# Computed redesign of a helical minibinder against 8-oxo-dGTP diphosphatase

The target is 8-oxo-dGTP diphosphatase from Micromonosporaceae, possibly as a single domain of the full protein. Enzymes of this family break down oxidized nucleotides before they can be built into DNA.

Target sequence: MPISAYITGLRAHVGHDLLLLPGASGVVRDADGRILLLKRSDNGQWSLPAGMIDPGEQPADAALREIFEETGVVAEIERLGGVAMHGAQYPNGDRCEYLAVWFRCRAVGGEARPDGDESLEVGWFAPDELPEVGELTKLRIETTADPDSPPWFAQPGEAPAALGHKHGL

The binding site combines three kinds of surface. A helix presents D61, L64, R65 and F68; strands contribute V74, E76, R106, V108 and G109; loops add P55, G56, E57, G110 and R113. Greasy side chains thus sit among both acidic and basic ones.

The binder is a 76-residue helical minibinder, and it is the first working design.

Starting binder sequence: GLSPKEKAQLLFDFQTFRYFNGTPEEFVKQRKLDPKDKVVKEFLRLAKENEELKAFIASGNHDAEALVALFNKVVQ

Modelled complex:
């Protein structure tokens, strides 16, 4: 995932110091209930489409934009999935903590395909045939499985989950 | 015509525009879209000139499947 000009500018002033950043993602299901995943070029892991919320952007718009940019799928928001804090430290020493906001979504158009840059593959997976995915991806899939459940959030007093350089969002 | 990728981009623009409170030009500016881009030009043309899409947006109908059906009818 390339660093935005916004983050590059911040890093010029703060170096590797911890940045607290907003992120958005979507769990997109098709009409058959299959889940949209992409295989990341940087670590080879299957994960959800996700990225930073840009300055001036709402979380729902960021989720839809990242889904489209990374996979070619046009999605619709159905509900808020949940919120959590996650940490990351990248190989270059950069430290981040993300406010992650995720949504339950459905596919309404476009065609799933890799972005030709940072994703190796894009695919639709039945919930009982998922590839190996990280714990945060599992949480987001689980918390969006019921179309009518309330949004999920970590209980008061729970520490933020720490993520290594493998996930970020 | 538009390629499949360009049609998907155009559909994405309409999918997000229908929630926007403003003109198509204000949407393009607010989302920092390049007005010289082929797809952005087509978005502006359709959003301003296509009577069926205009009526759909003006109705406040947020049914995504209805938008997609109308979009597919209008955009060849």
């Amino acid at each position: 995932m390339p660093i935005s000009a916004y983050i590059t500018g911040l890093r010029a002033h703060v170096g590797h110091d911890l940045l607290l950043l907003p992120g958005a993602s979507g769990v997109v299901r098709d009409a058959d209930g299959r889940i949209l995943l992409l295989k990341r070029s940087d670590n080879g892991q299957w994960s959800l489409p996700a990225g930073m919320i840009d300055p001036g952007e709402q979380p729902a718009d960021a989720a839809l934009r990242e889904i489209f940019e990374e996979t070619g799928v046009v999605a619709e928001i159905e509900r808020l999935g949940g919120v959590a804090m996650h940490g990351a430290q990248y190989p270059n020493g950069d430290r981040c903590e993300y406010l992650a906001v995720w949504f339950r979504c459905r596919a309404v158009g476009g065609e799933a395909r890799p972005d030709g840059d940072e994703s190796l593959e894009v695919g639709w997976f039945a919930p009982d045939e998922l590839p190996e995915v990280g714990e945060l991806t599992k949480l987001r899939i689980e918390t969006t499985a019921d179309p009518d459940s309330p949004p999920w959030f970590a209980q008061p007093g729970e520490a933020p989950a720490a993520l290594g350089h493998k996930h970020g969002l | 015509g538009l390629s499949p990728k360009e049609k998907a981009q155009l559909l994405f623009d309409f999918q997000t525009f229908r929630y926007f409170n403003g003109t198509p030009e204000e949407f393009v500016k607010q989302r920092k879209l390049d007005p010289k881009d082929k797809v952005v030009k087509e978005f502006l043309r359709l959003a301003k000139e296509n009577e069926e899409l205009k009526a759909f947006i003006a109705s406040g109908n947020h049914d995504a499947e209805a938008l997609v059906a109308l979009f597919n009818k209008v955009v060849q």

Its helix 1 lies over F68, L64 and V74 through A8, Q9, L11 and F12. On the same helix, Q15 hydrogen-bonds to E76 and to the backbone of A75, R18 forms a salt bridge with E76, and Y19 hydrogen-bonds to E76. R31 on helix 2 pairs with D61. On helix 5, E65 pairs with R106, while A64 and V68 rest against E76 and V108.

Both the structures and the verdicts below come from a prediction model's reading of the interface; none is a laboratory measurement.

## 1. K5->E

This mutant carries one change, K5->E, in helix 1 of the binder. It is predicted to bind better than the working design, and it takes over that role. The original K5 only grazes the target's R113, whereas E5 forms a salt bridge with it. The likely reason is charge: lysine and R113 are both positive, and glutamate supplies the opposite sign.

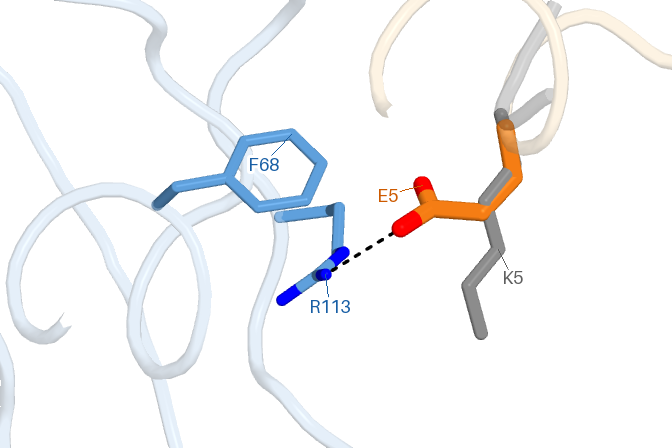
Close-up of K5->E with the target's F68 and R113; the old side chain is gray, the new one orange and the target's residues blue. These views use one predicted model apiece and draw its polar contacts as dashes; the text follows the consensus of the predictions, so the two can differ.

## 2. Q15->Y and R31->A

Two changes are made together: Q15->Y in helix 1 and R31->A in helix 2. The pair scores far below the working design, which stays in place. Before the changes, Q15 lies against the target's V74 and hydrogen-bonds to E76 and to the backbone of A75, while R31 forms a salt bridge with D61. The model cannot place the mutant with confidence, so no new contacts can be read. Alanine has no charge to offer D61, which may contribute, but the share of each change remains unknown.

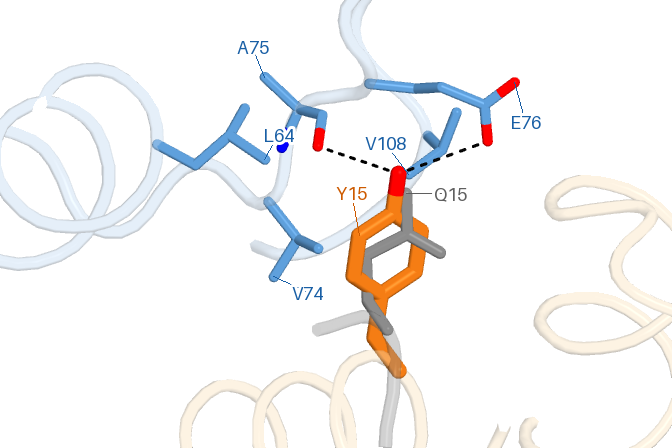
Close-up of Q15->Y with the target's L64, V74, A75, E76 and V108.

## 3. T16->R and E65->D

The next mutant joins T16->R in helix 1 with E65->D in helix 5. By the score it is superior to the working design, and both changes are carried forward. T16 sits at the edge of the target's L64; R16 reaches the neighborhood of D61 instead, though only loosely. D65 keeps the salt bridge with R106 that E65 had, as expected when one acid replaces another. Nearby, the binder's A64 loses its contact with V108. These contacts do not settle which change brings the gain.

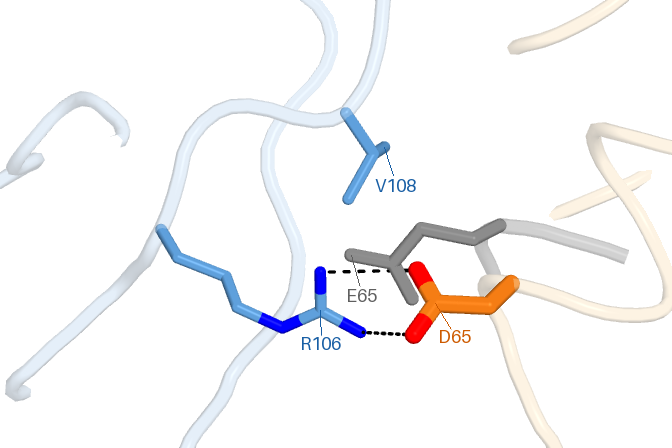
Close-up of E65->D with the target's R106 and V108.

## 4. Q15->A

Here Q15->A is the only change, at the helix 1 position that faces V74 and E76. Predicted affinity falls sharply, and the working design is kept. Q15 had its contact with V74 and its hydrogen bonds to E76 and the A75 backbone; the model finds no reliable placement for the alanine version. One possible reason is size, since alanine leaves little side chain to meet this part of the target. With nothing else altered, the loss belongs to this substitution.

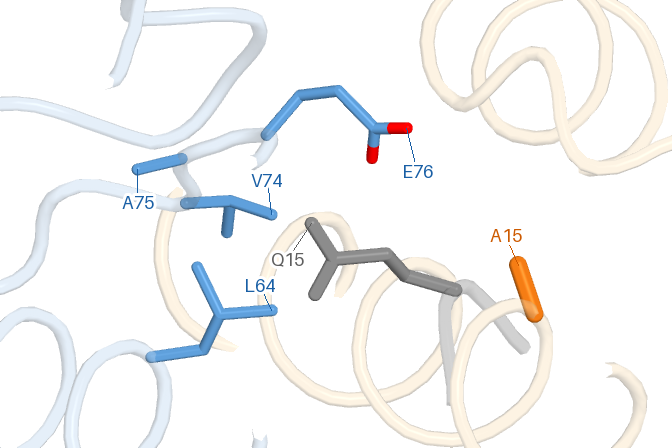
Close-up of Q15->A, the variant laid onto the earlier design's pose, with the target's L64, V74, A75 and E76.

## 5. F12->H and R31->K

This mutant combines F12->H, in the middle of helix 1, with R31->K in helix 2. It is computed to be favorable relative to the working design and replaces it. F12 covers the target's L64, R65, F68 and V74; H12 still covers L64, F68 and V74 but gives up R65. K31 retains the salt bridge with D61, plausibly because lysine is positive like arginine. The binder's R16 now forms a salt bridge with D61 as well. The two changes were made together, so the improvement cannot be assigned to either.

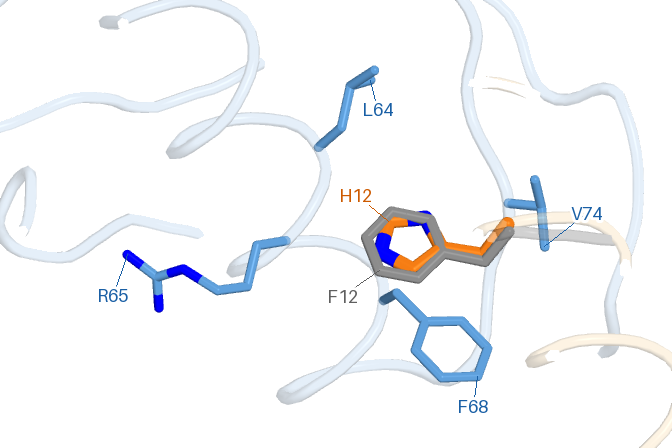
Close-up of F12->H with the target's L64, R65, F68 and V74.

## 6. Q9->E

A single change, Q9->E, is made near the start of helix 1. The mutant scores level with the working design, so it is not adopted. Q9 rests against the target's F68, and E9 does the same. The two side chains are similar in size, which may be why the added negative charge makes so little difference here.

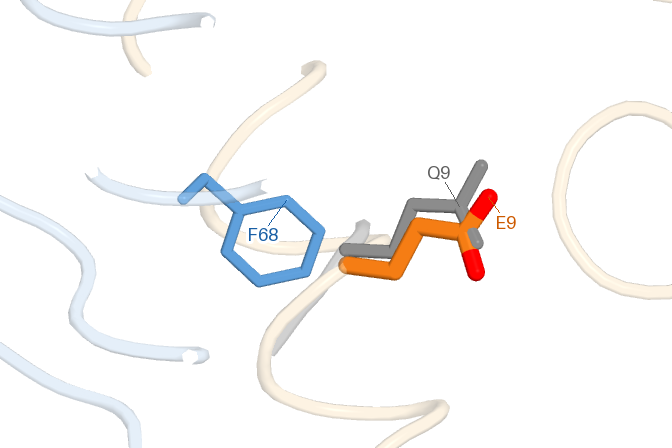
Close-up of Q9->E with the target's F68.

## 7. A8->G

The change is A8->G, one residue earlier on helix 1. The mutant is predicted to bind worse, and the working design stands. A8 has a firm contact with the target's F68. G8 is left with only marginal approaches to F68, V74 and G110, and the binder's R16 loses its salt bridge with D61. Glycine has no side chain to set against F68, a likely part of the cost.

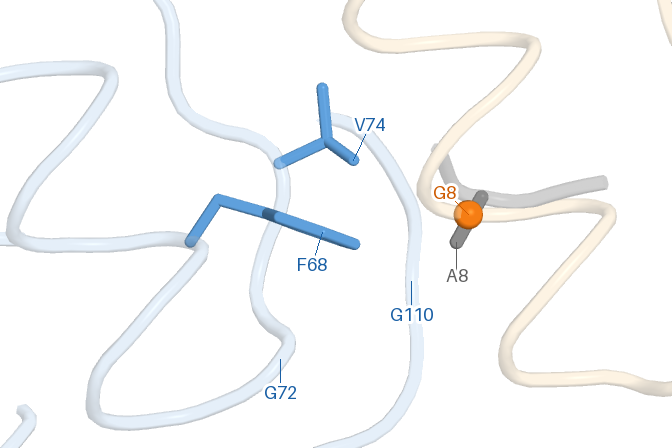
Close-up of A8->G with the target's F68, G72, V74 and G110.

## 8. D13->Y

D13->Y alters a helix 1 residue that has no steady contact with the target. The mutant scores above the working design and becomes the new one. Y13 has no steady target contact either, so the position itself does not explain the result. What shifts is its surroundings: the binder's Q15 again shows its contact with V74, and R16 now lies against L64, although it also comes near the like-charged R65. Whether these shifts cause the gain is uncertain.

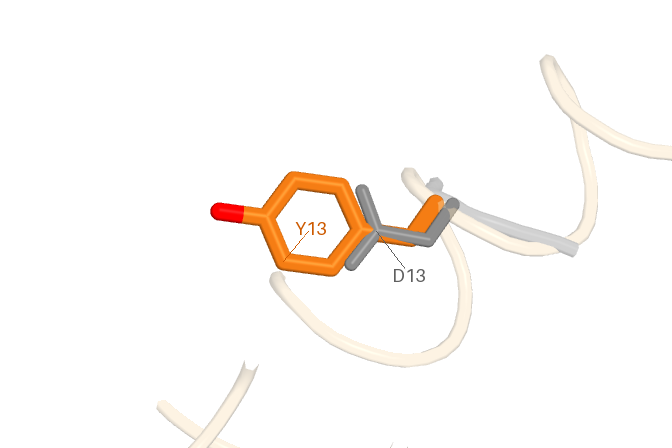
Close-up of D13->Y; no target residue is close enough to be drawn.

## 9. R16->F and V68->R

Two changes enter at once, R16->F in helix 1 and V68->R in helix 5. The mutant is far inferior by the score, and neither change is kept. In the working design, R16 forms salt bridges with the target's E57 and D61 and lies along L64 and R65, despite sharing a charge with R65. V68 meets V108. No trustworthy pose emerges for the mutant. Phenylalanine cannot replace the charge pairing, and arginine is a poor match for greasy V108; either could matter, and the test does not separate them.

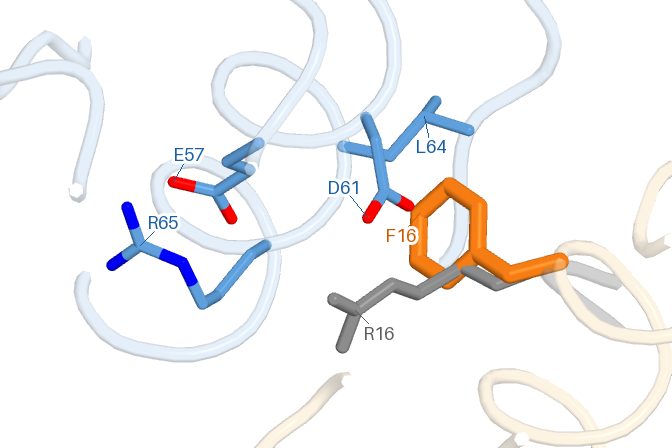
Close-up of R16->F, the variant laid onto the earlier design's pose, with the target's E57, D61, L64 and R65.

## 10. Q9->E

Q9->E is tried again, now in a working design that contains Y13. Once more the computed difference is negligible, and the working design is unchanged. Glutamine and glutamate both rest against the target's F68. The new background does not alter the earlier reading: this spot appears to tolerate either side chain.

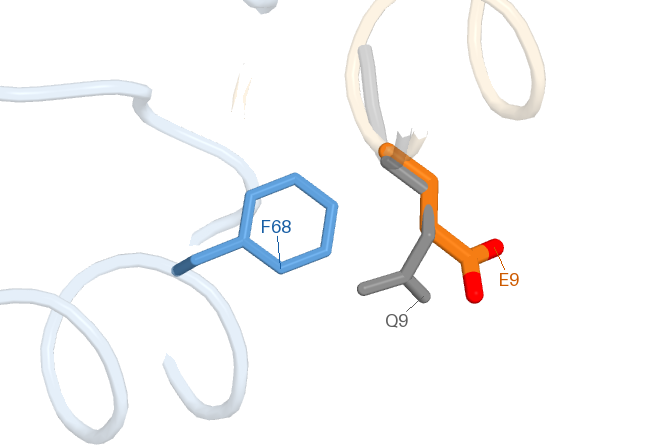
Close-up of Q9->E with the target's F68.

## 11. A8->L and R16->Q

This mutant pairs A8->L with R16->Q, both on helix 1. It is computed to be strongly unfavorable, and the working design remains. A8 had been in contact with the target's F68, and R16 had been paired with E57 and D61. The model gives no dependable arrangement for the replacements. Glutamine is polar but uncharged, so it cannot restore those salt bridges, which may be one source of the drop. The effect of the larger leucine cannot be judged separately.

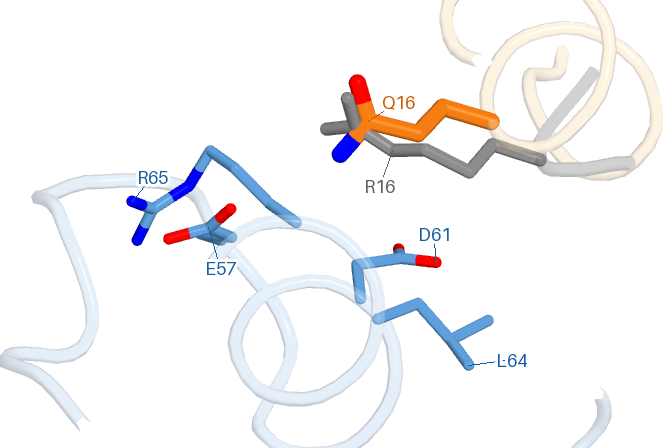
Close-up of R16->Q with the target's E57, D61, L64 and R65.

## 12. Q9->E and Q15->L

Q9->E returns, this time together with Q15->L, also on helix 1. Predicted affinity rises, and both changes join the working design. E9 keeps the contact with the target's F68. L15 gives up the hydrogen bonds to E76 and the A75 backbone and only skims V74 and V108. The binder's A8 also loses F68, and R16 leaves both L64 and the like-charged R65.

On this same background Q9->E alone made almost no difference, so the gain depends on Q15->L, alone or in combination with E9. The listed contacts do not explain it; leucine's greasy character may suit the nearby valines.

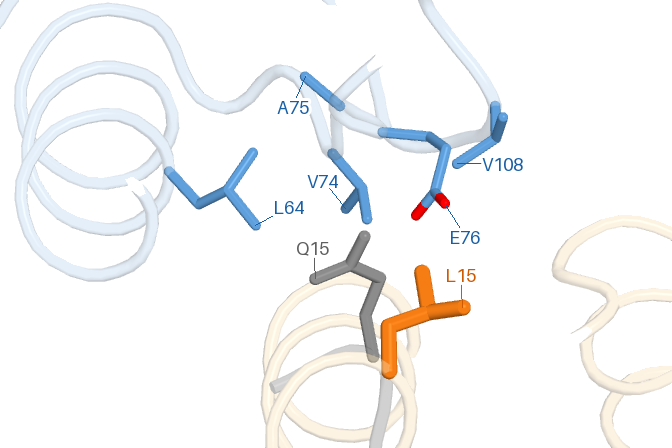
Close-up of Q15->L with the target's L64, V74, A75, E76 and V108.

## 13. R18->Y and A64->E

The changes are R18->Y in helix 1 and A64->E in helix 5, two positions that both face the target's E76. The mutant scores far below the working design and is set aside. R18 had a salt bridge with E76, while Y18 has no steady contact. E64 still touches E76 but brings a second negative charge close to it. Elsewhere, R16 gains a salt bridge with E57 and E5 loses its own with R113. The poorer charge match around E76 is a reasonable explanation, though the two changes cannot be weighed individually.

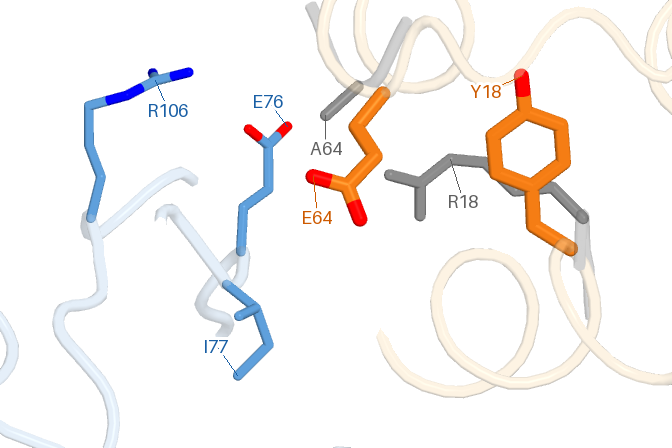
Close-up of A64->E and R18->Y with the target's E76, I77 and R106.

## 14. Y19->A and V68->F

Y19->A in helix 1 is combined with V68->F in helix 5. Predicted affinity falls by a wide margin, leaving the working design as it was. Y19 is only at the fringe of the target's E76, and A19 has no steady contact. V68 sits firmly against V108, whereas F68 of the binder merely brushes it. Phenylalanine may be too large to fit here as valine does, but the part played by Y19->A is unresolved.

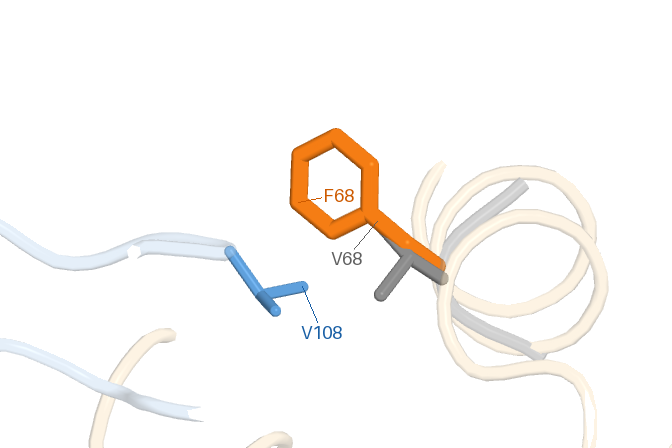
Close-up of V68->F with the target's V108.

## 15. R18->N and K32->M

The mutant carries R18->N in helix 1 and K32->M in a binder loop. It is predicted to bind far worse, so the working design is retained. R18 loses its salt bridge with the target's E76, and N18 finds no steady contact in exchange. K32 had only a slight touch on P55, which M32 does not keep. Asparagine's lack of charge offers a likely reason, with some doubt left by the second change.

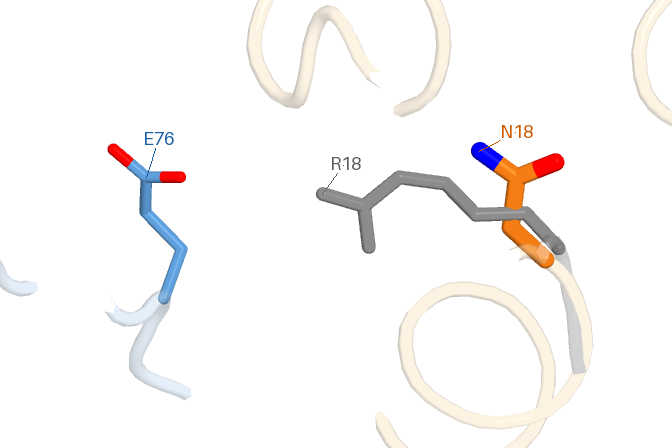
Close-up of R18->N with the target's E76.

## The final design

The best design is the one reached with Q9->E and Q15->L. It also carries K5->E, F12->H, D13->Y, T16->R, R31->K and E65->D, and it is predicted to bind far better than the starting binder, with a confidently modelled interface.

Final binder sequence: GLSPEEKAELLHYFLRFRYFNGTPEEFVKQKKLDPKDKVVKEFLRLAKENEELKAFIASGNHDADALVALFNKVVQ

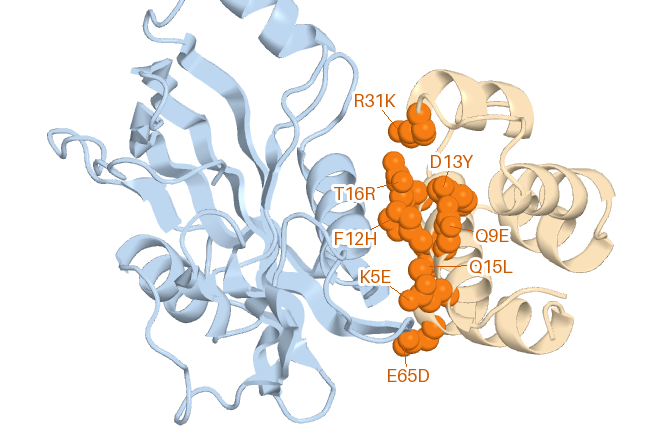
The whole final complex, with the target pale blue, the binder pale orange and the side chains that differ from the start shown as orange spheres.

## What this target wants from a binder

The predictions favor charge pairing around a greasy center. The target's acidic D61 is met by positive R16 and K31, and E76 by R18. Both tested replacements of R18 removed its salt bridge and scored far worse, though each came with another change. The same caution applies to the losses of R16. On the basic side, a negative residue at position 5 suits R113, with support from a single change, and either acid at position 65 can pair with R106.

In the center, L11 and H12 cover the target's V74, with H12 also reaching L64 and F68. Position 9 accepts glutamine or glutamate beside F68. Position 8 favors alanine over glycine, while leucine there was tested only alongside the loss of R16. At position 15, alanine is strongly disfavored and leucine is favored in the final setting, so the original hydrogen bonds are not essential. Valine at position 68 suits V108; arginine and phenylalanine both appeared in much poorer mutants, but never alone.

The predictions therefore advise against removing the positive charges that face D61 and E76, adding negative charge beside E76, or trimming side chains at positions 8 and 15. Y13 is a reminder that a residue without steady target contact can still accompany a better score for reasons the contacts do not reveal.